The starting design is an antibody Fv that sits against a bacterial endonuclease, with its heavy chain along a strand of the target and its light chain against a helix.

Target sequence: MVYWVYILFSVNAQKRYIGQTDDLDRRVREHNDPSHNTMKFTSKHPGPWVLVYSEQYETRSEAMRRERWFKSGRGRAWLDAQGIGRASPPGAD

Starting design: VH: QVQLQESGPGLVKPSETLSLTCTVSGFSQTTASIHWVRQAPGKGLEWLGVIYAAGLADYNTPFTSRLTISVDTSKNQFSLKLSSVTAADTAVYYCARQTQFPLDHWGQGTLVTVSS VL: EIVLTQSPDFQSVTPKEKVTITCRASQSVSDDLHWYQQKPDQSPKLLIKHASTLESGIPSRFSGSGSGTDFTLTINSLEAEDAATYYCQQTAKAPWTFGQGTKLEIK

Backbone model:
């Protein structure tokens, strides 16, 4: 069984979303479907939501642990240090 | 089954552009990140750059002016272009997949020789 | 950029011996330090991820330890097939860098 930790970004919202799922392609489509209301954070902000990063794990507990880490201050700092899920720095692109 | 395969010319003349392709199978390129790493003969590994799932690329500092990494999602292909090559760019070039940190699947590598 | 310095550069080893390879980072990488094995004419192979987690399919004689700046790869009972070059890699901060490598040869 495959489990995903993933990061979405919306340029229009200027926001990053961190999630976990067992079906990444379907979940990304759900985040971008206006008629779907299970994604409370991403439904309340303008899309489109673009997948910008993902990691794959063999167990749900590994994926959940990594999701919690990305949602922590240390994990968010790591994402920022890699430039994942934010506007391009001036002069970087 | 996950596979990565590098391809391109084995010989490139100095000052020209080195162009390589990494063809992938067994996974969707929209869900994984692809790295490029090279190894000069008898030397260690040198990280060149990465292209993330959204096509966002990042490069090692010495290569920022010469290196382009791109993806063609319709072909399951990733590309590397390195301009203005010299003999110092002679190396085996690898593409590698990141599903977790770190790089869990590597291509077999392709030797590129820069020679007049 | 974060520089990784491995020790030793080269070691001639006898089968069944315990072998220790070190990797020192120029600044803290927390546990974002990974180990690869590369046999002659082959691609690198992941051994240890996140300092101490053994990759699936890797023999239990391999282990990793450390955090921050000082890391160790240990081979408890060396086998002839372990003759290879070993690299550490950090993924705490881009650019992601490798150590210079440690070559192990069988006596």
């Amino acid at each position: 069984m495959v489990y995903w930790v993933y990061i979405l970004f919306s340029v229009n919202a200027q926001k990053r979303y961190i999630g976990q799922t067992d079906d990444l392609d379907r979940r990304v489509r759900e985040h971008n479907d206006p008629s779907h209301n299970t994604m409370k954070f991403t439904s309340k902000h303008p899309g489109p939501w673009v997948l910008v990063y993902s990691e794959q794990y063999e167990t749900r507990s590994e994926a959940m642990r990594r999701e919690r880490w990305f949602k922590s201050g240390r994990g968010r700092a790591w994402l920022d240090a890699q430039g994942i899920g934010r506007a391009s720095p001036p002069g970087a692109d | 089954q996950v596979q990565l395969q590098e391809s391109g010319p084995g010989l490139v003349k100095p000052s020209e552009t080195l162009s390589l392709t990494c063809t992938v199978s067994g996974f969707s390129q929209t869900t994984a990140s692809i790295h490029w790493v090279r190894q000069a003969p008898g030397k260690g590994l040198e990280w060149l750059g990465v292209i993330y799932a959204a096509g966002l690329a990042d490069y090692n500092t010495p290569f920022t002016s010469r290196l382009t990494i791109s993806v063609d999602t319709s072909k399951n292909q990733f590309s590397l272009k390195l301009s203005s090559v010299t003999a110092a760019d002679t190396a085996v070039y690898y593409c590698a997949r990141q599903t977790q940190f770190p790089l869990d699947h590597w291509g077999q590598g392709t030797l590129v020789t820069v020679s007049s | 950029e974060i520089v990784l310095t491995q020790s030793p550069d080269f070691q001639s080893v006898t089968p069944k011996e315990k072998v220790t390879i070190t990797c020192r980072a120029s600044q803290s990488v927390s546990d974002d330090l990974h180990w690869y094995q590369q046999k002659p004419d082959q691609s690198p192979k992941l051994l240890i991820k996140h300092a101490s987690t053994l990759e699936s399919g890797i023999p239990s004689r391999f282990s990793g330890s450390g955090s921050g700046t000082d890391f160790t790869l240990t081979i408890n009972s060396l086998e002839a097939e372990d003759a290879a070059t070993y690299y550490c890699q950090q993924t705490a901060k881009a650019p992601w860098t490798f150590g210079q490598g440690t070559k192990l040869e069988i006596k």

Binder residues carry the prefix H: or L: for the heavy or light chain, target residues have none, and numbering is sequential along each chain. In CDR-H1, H:T31 rests against W4 and L24. CDR-H2 covers L51, V52 and Y53 on the strand and reaches I84. CDR-H3 hydrogen-bonds to Y53 and Q56 and contacts Y57 and W78, while CDR-L3 hydrogen-bonds to the helical residues W78 and Q82.

All structures and outcomes here are model predictions, and none comes from an experiment. Each variant is made from the template, meaning the best design so far, and compared with it.

What does H:Y52F do in CDR-H2, where the tyrosine lies against Y53 and I84? Removing the hydroxyl is computed to be neutral, and the template stays. The variant cannot be placed reliably, so its contacts are unknown and it only tentatively suggests that the hydroxyl is dispensable.

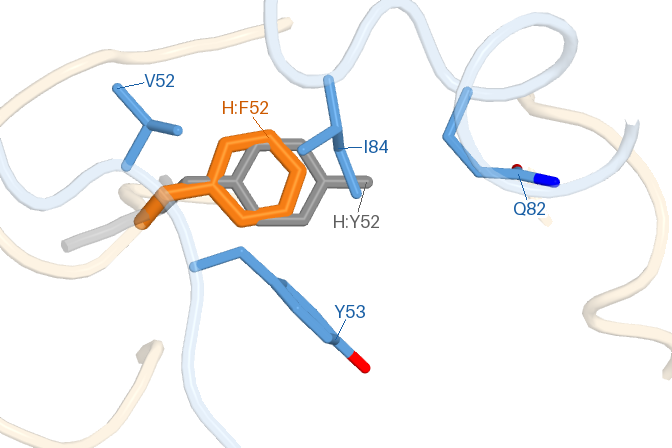
H:Y52F is shown with the old side chain in gray, the new one in orange, and target residues V52, Y53, Q82 and I84 in blue. These views use one predicted model apiece and draw its polar contacts as dashes; the text follows the consensus of the predictions, so the two can differ.

How does H:G55T fare, at a CDR-H2 glycine with no consistent target contact? It is computed to be strongly favorable and becomes the template. The threonine rests on V50 and hydrogen-bonds to the backbone of L51, while H:A53 gains contact with V52 and H:L56 with I84. Its methyl and hydroxyl probably suit a strand that offers both nonpolar side chains and exposed backbone.

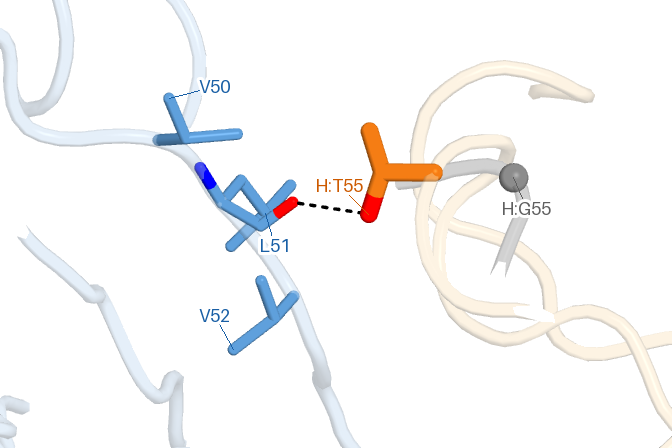
H:G55T is shown with V50, L51 and V52.

What follows when H:Y52N replaces the ring against Y53 and I84 with a small amide? The result is computed to be strongly unfavorable. Asparagine contacts V52 and hydrogen-bonds to its backbone, but this apparently cannot make up for losing the broad aromatic contact with Y53 and I84.

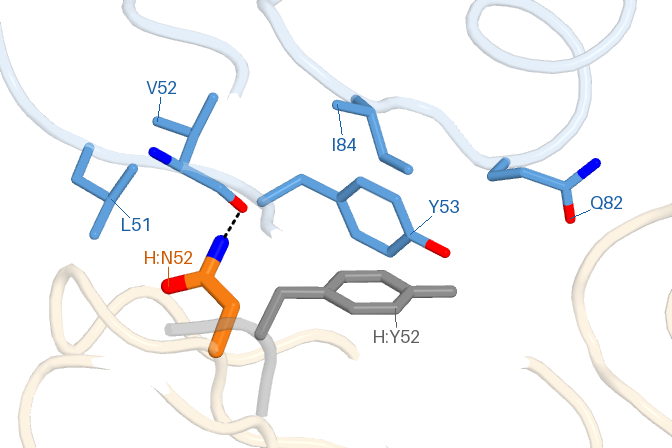
H:Y52N is shown with L51, V52, Y53, Q82 and I84.

And H:Y52I, which offers Y53 and I84 a branched hydrocarbon in place of the ring? This mutation is also computed to be strongly unfavorable, with no dependable placement to inspect. Since phenylalanine is tolerated while asparagine and isoleucine are not, the position seems to need an aromatic ring, beyond mere hydrophobicity.

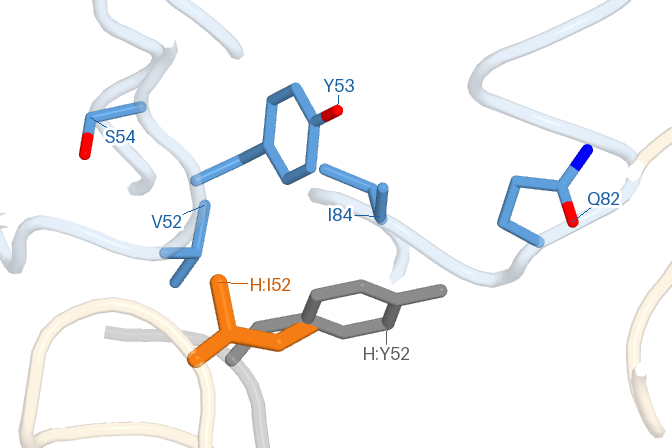
H:Y52I is shown with V52, Y53, S54, Q82 and I84.

What does H:S33M do in CDR-H1, where serine only grazes Y53? The longer side chain is computed to be unfavorable. Methionine lies against Y53 and S54, and H:T30 gains a hydrogen bond to D25, but H:A53 loses V52 and H:L56 loses I84. The added bulk may disturb the seating of CDR-H2.

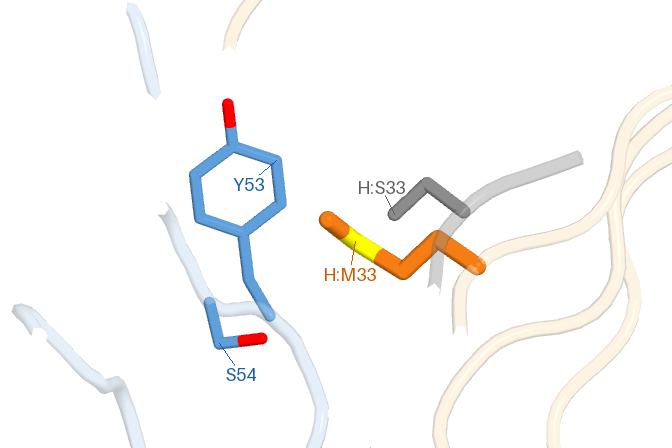
H:S33M is shown with Y53 and S54.

What happens with H:A53I, at the CDR-H2 alanine that rests on L51 and V52? It is computed to be strongly unfavorable, and alanine stays. The variant has no trustworthy placement, so contacts cannot explain the result. One possibility is that the loop lies so close to the strand that a methyl group fits and a branched side chain does not.

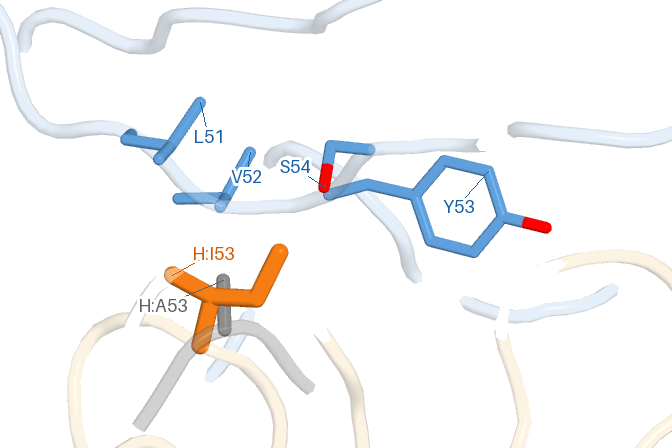
H:A53I is shown with L51, V52, Y53 and S54.

How does L:K93T fare in CDR-L3, where lysine leans on A81? It is computed to make little difference, and the template is unchanged. Threonine keeps that contact, which suggests that neither the length nor the charge of lysine matters much here.

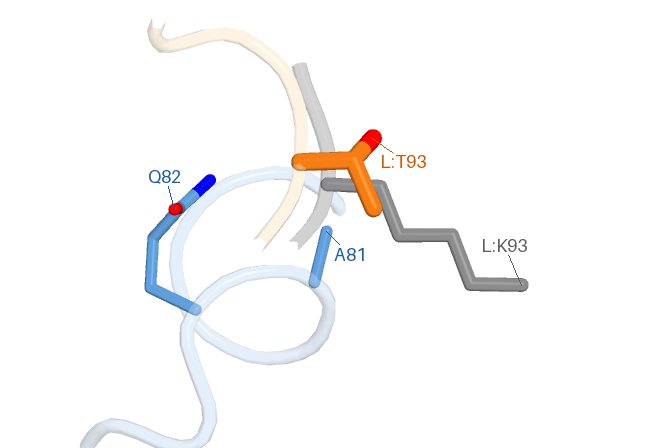
L:K93T is shown with A81 and Q82.

What of H:S33N, which puts an amide where the CDR-H1 serine brushes Y53? Computed to be favorable, this variant becomes the template, with H:G55T retained. Asparagine settles against Y53 and hydrogen-bonds to the backbone of S54. It seems long enough to reach the strand yet compact enough to spare the CDR-H2 contacts lost with methionine, and its polar end gives the backbone a partner.

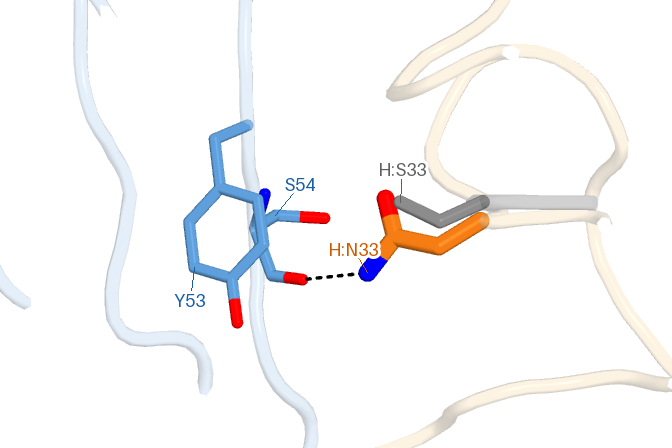
H:S33N is shown with Y53 and S54.

What does L:T91A do in CDR-L3, where threonine hydrogen-bonds to W78 through its backbone? The mutation is computed to be neutral and is not carried forward. The alanine backbone bonds to both W78 and Q82, and L:D32 gains a hydrogen bond to W78, though these additions bring no clear benefit. A residue that works through its main chain can probably spare part of its side chain.

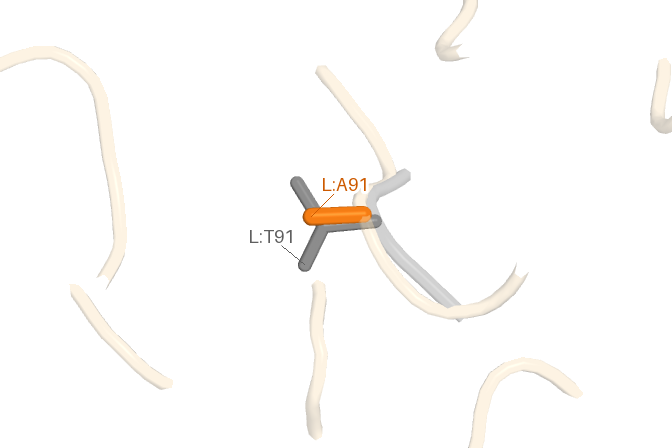
L:T91A is shown, with no target residue near enough to be drawn.

How does H:T55L fare, at the threonine that rests on V50 and bonds to the backbone of L51? Leucine is computed to be unfavorable. It only skims V50, L51 and V52, and neighboring H:L56 loses contact with V52 and I84. Its side chain cannot form a hydrogen bond, and its greater size may hold the loop away from the strand, even though the nearby target residues are nonpolar.

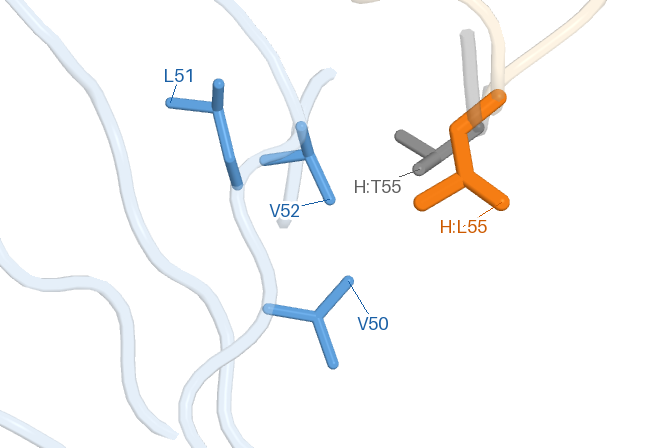
H:T55L is shown with V50, L51 and V52.

What follows from H:F101P in CDR-H3, where phenylalanine lies against R66 and W78? The change is computed to be favorable and joins H:G55T and H:S33N in the template. Proline keeps the contact with W78 and gives up R66, while H:T99 now rests against Q56. Because proline restricts its own backbone, it may steady the loop in a shape that suits the strand.

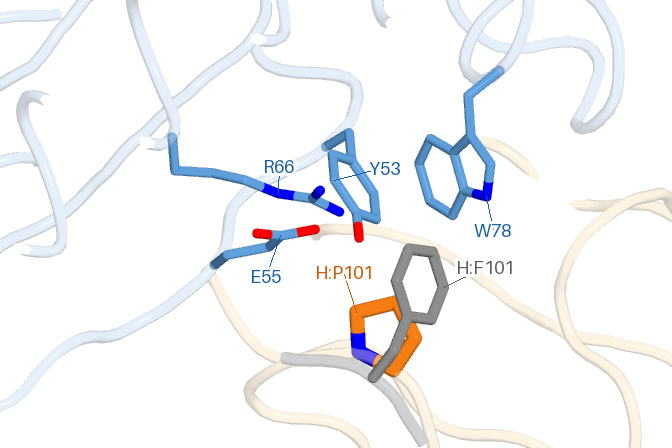
H:F101P is shown with Y53, E55, R66 and W78.

And L:T91S, which removes a methyl from the threonine whose backbone now bonds to W78 and Q82? It is computed to be neutral, so threonine stays. Serine makes the same bonds. Together with the alanine variant, this suggests that the backbone does the work here and that several small side chains can support it.

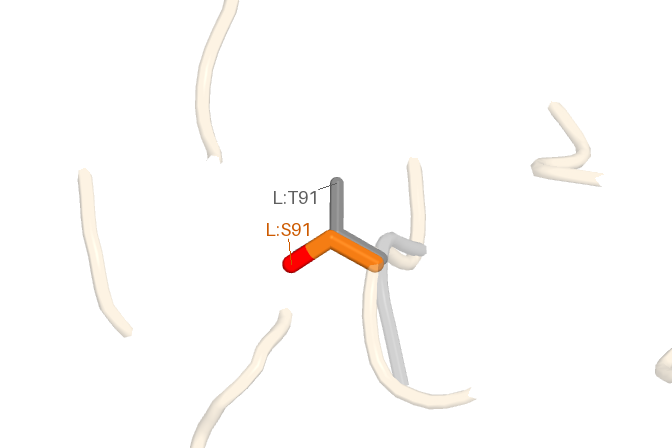
L:T91S is shown, with no target residue near enough to be drawn.

What does L:A94Y do in CDR-L3, where alanine shares a backbone-to-backbone hydrogen bond with A81 and touches Q82? Tyrosine is computed to be unfavorable. It keeps both interactions, but H:L56 loses V52 and I84, and L:T91 loses its backbone bond to Q82. The large ring probably shifts the surrounding loops, so that the cost appears away from the mutated residue.

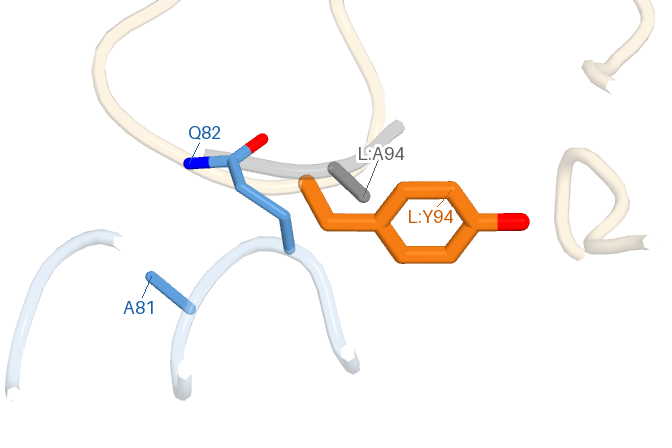
L:A94Y is shown with A81 and Q82.

How does H:P101L fare, at the CDR-H3 proline that rests on W78? The exchange is computed to be neutral, and proline remains. Leucine also lies against W78, and H:R97 gains a hydrogen bond to Q56. If proline helps by stiffening the loop, that is evidently not the only workable arrangement, and its advantage over phenylalanine may owe something to removing the aromatic ring.

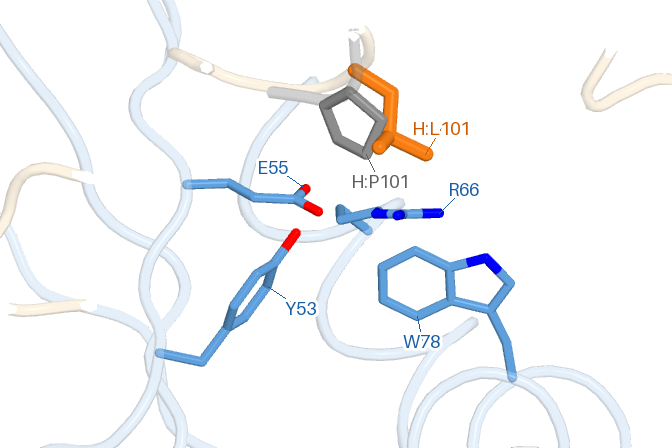
H:P101L is shown with Y53, E55, R66 and W78.

What about H:P101R, which replaces that proline against W78 with a long, positively charged side chain? This too is computed to be neutral, leaving the template as it is. Arginine lies against R66, bringing like charges close. H:T31 gains contact with L51, L:A94 trades its packing against Q82 for a backbone hydrogen bond, and L:T91 loses its bond to Q82. These changes may roughly cancel, and the position appears to accept quite different chemistries.

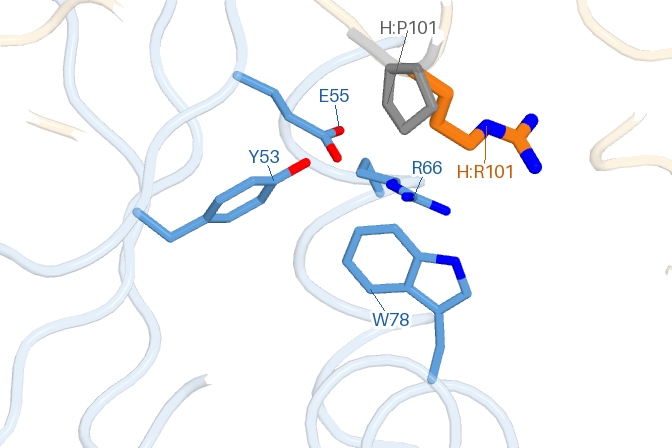
H:P101R is shown with Y53, E55, R66 and W78.

What happens with L:D32N in CDR-L1, where aspartate makes only glancing contact with W78? Although the shape hardly changes, the mutation is computed to be strongly unfavorable. The variant cannot be positioned with confidence, and the slight original contact does not explain so large an effect. The negative charge, or the ability to accept hydrogen bonds at both oxygens, may matter.

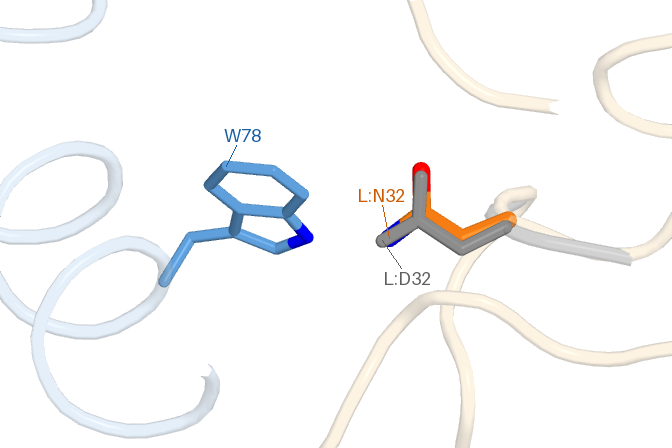
L:D32N is shown with W78, the variant being overlaid on the pose of the template.

How does H:T99N fare in CDR-H3, where threonine touches Q56 and pairs with it backbone to backbone? It is computed to be neutral and is not kept. Asparagine still contacts Q56 and hydrogen-bonds to its backbone, while H:A53 gains contact with Y53 and H:Q100 with E55. Either small polar residue seems able to maintain the link to the strand.

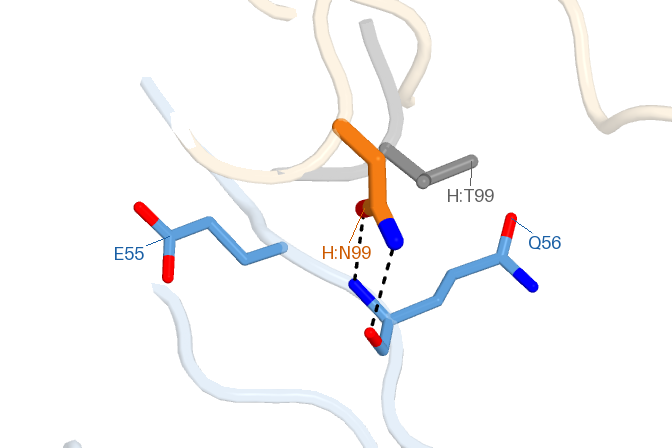
H:T99N is shown with E55 and Q56.

The best design overall is H:S33N/H:G55T/H:F101P. It is computed to be strongly favorable relative to the start, and its interface is predicted with confidence.

Final design: VH: QVQLQESGPGLVKPSETLSLTCTVSGFSQTTANIHWVRQAPGKGLEWLGVIYAATLADYNTPFTSRLTISVDTSKNQFSLKLSSVTAADTAVYYCARQTQPPLDHWGQGTLVTVSS VL: EIVLTQSPDFQSVTPKEKVTITCRASQSVSDDLHWYQQKPDQSPKLLIKHASTLESGIPSRFSGSGSGTDFTLTINSLEAEDAATYYCQQTAKAPWTFGQGTKLEIK

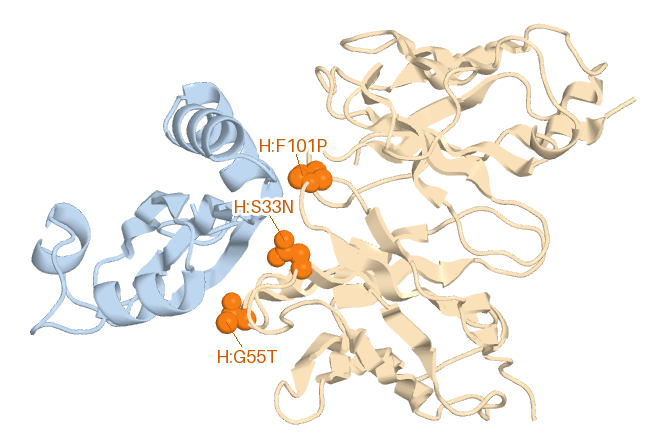
The whole final complex is shown with the target in pale blue, the binder in pale orange, and the side chains of H:S33N/H:G55T/H:F101P as orange spheres.

The predictions favor a binder that follows the strand from V50 to Y57, covering its side chains while hydrogen-bonding to its backbone. Compact polar residues do both, with H:T55 at V50 and L51, H:N33 at Y53 and S54, and threonine or asparagine at H:99 beside Q56. Around them, the favored pattern is an aromatic ring at H:52 against Y53 and I84, a small residue at H:53, and H:L56 seated on V52 and I84. H:T31, H:Q98 and H:Q100 also carry contacts, though no variant tests them.

On the helix, the modelled interface relies largely on hydrogen bonds from the CDR-L3 backbone to W78, A81 and Q82, with small side chains at L:91 and L:94 and aspartate retained at L:32. There is more freedom at L:93, where threonine matches lysine, and at H:101, where proline is preferred to phenylalanine and leucine or arginine does about as well as proline. The predictions argue against removing the ring at H:52, neutralizing L:D32, or adding bulky side chains at H:33, H:53, H:55 or L:94.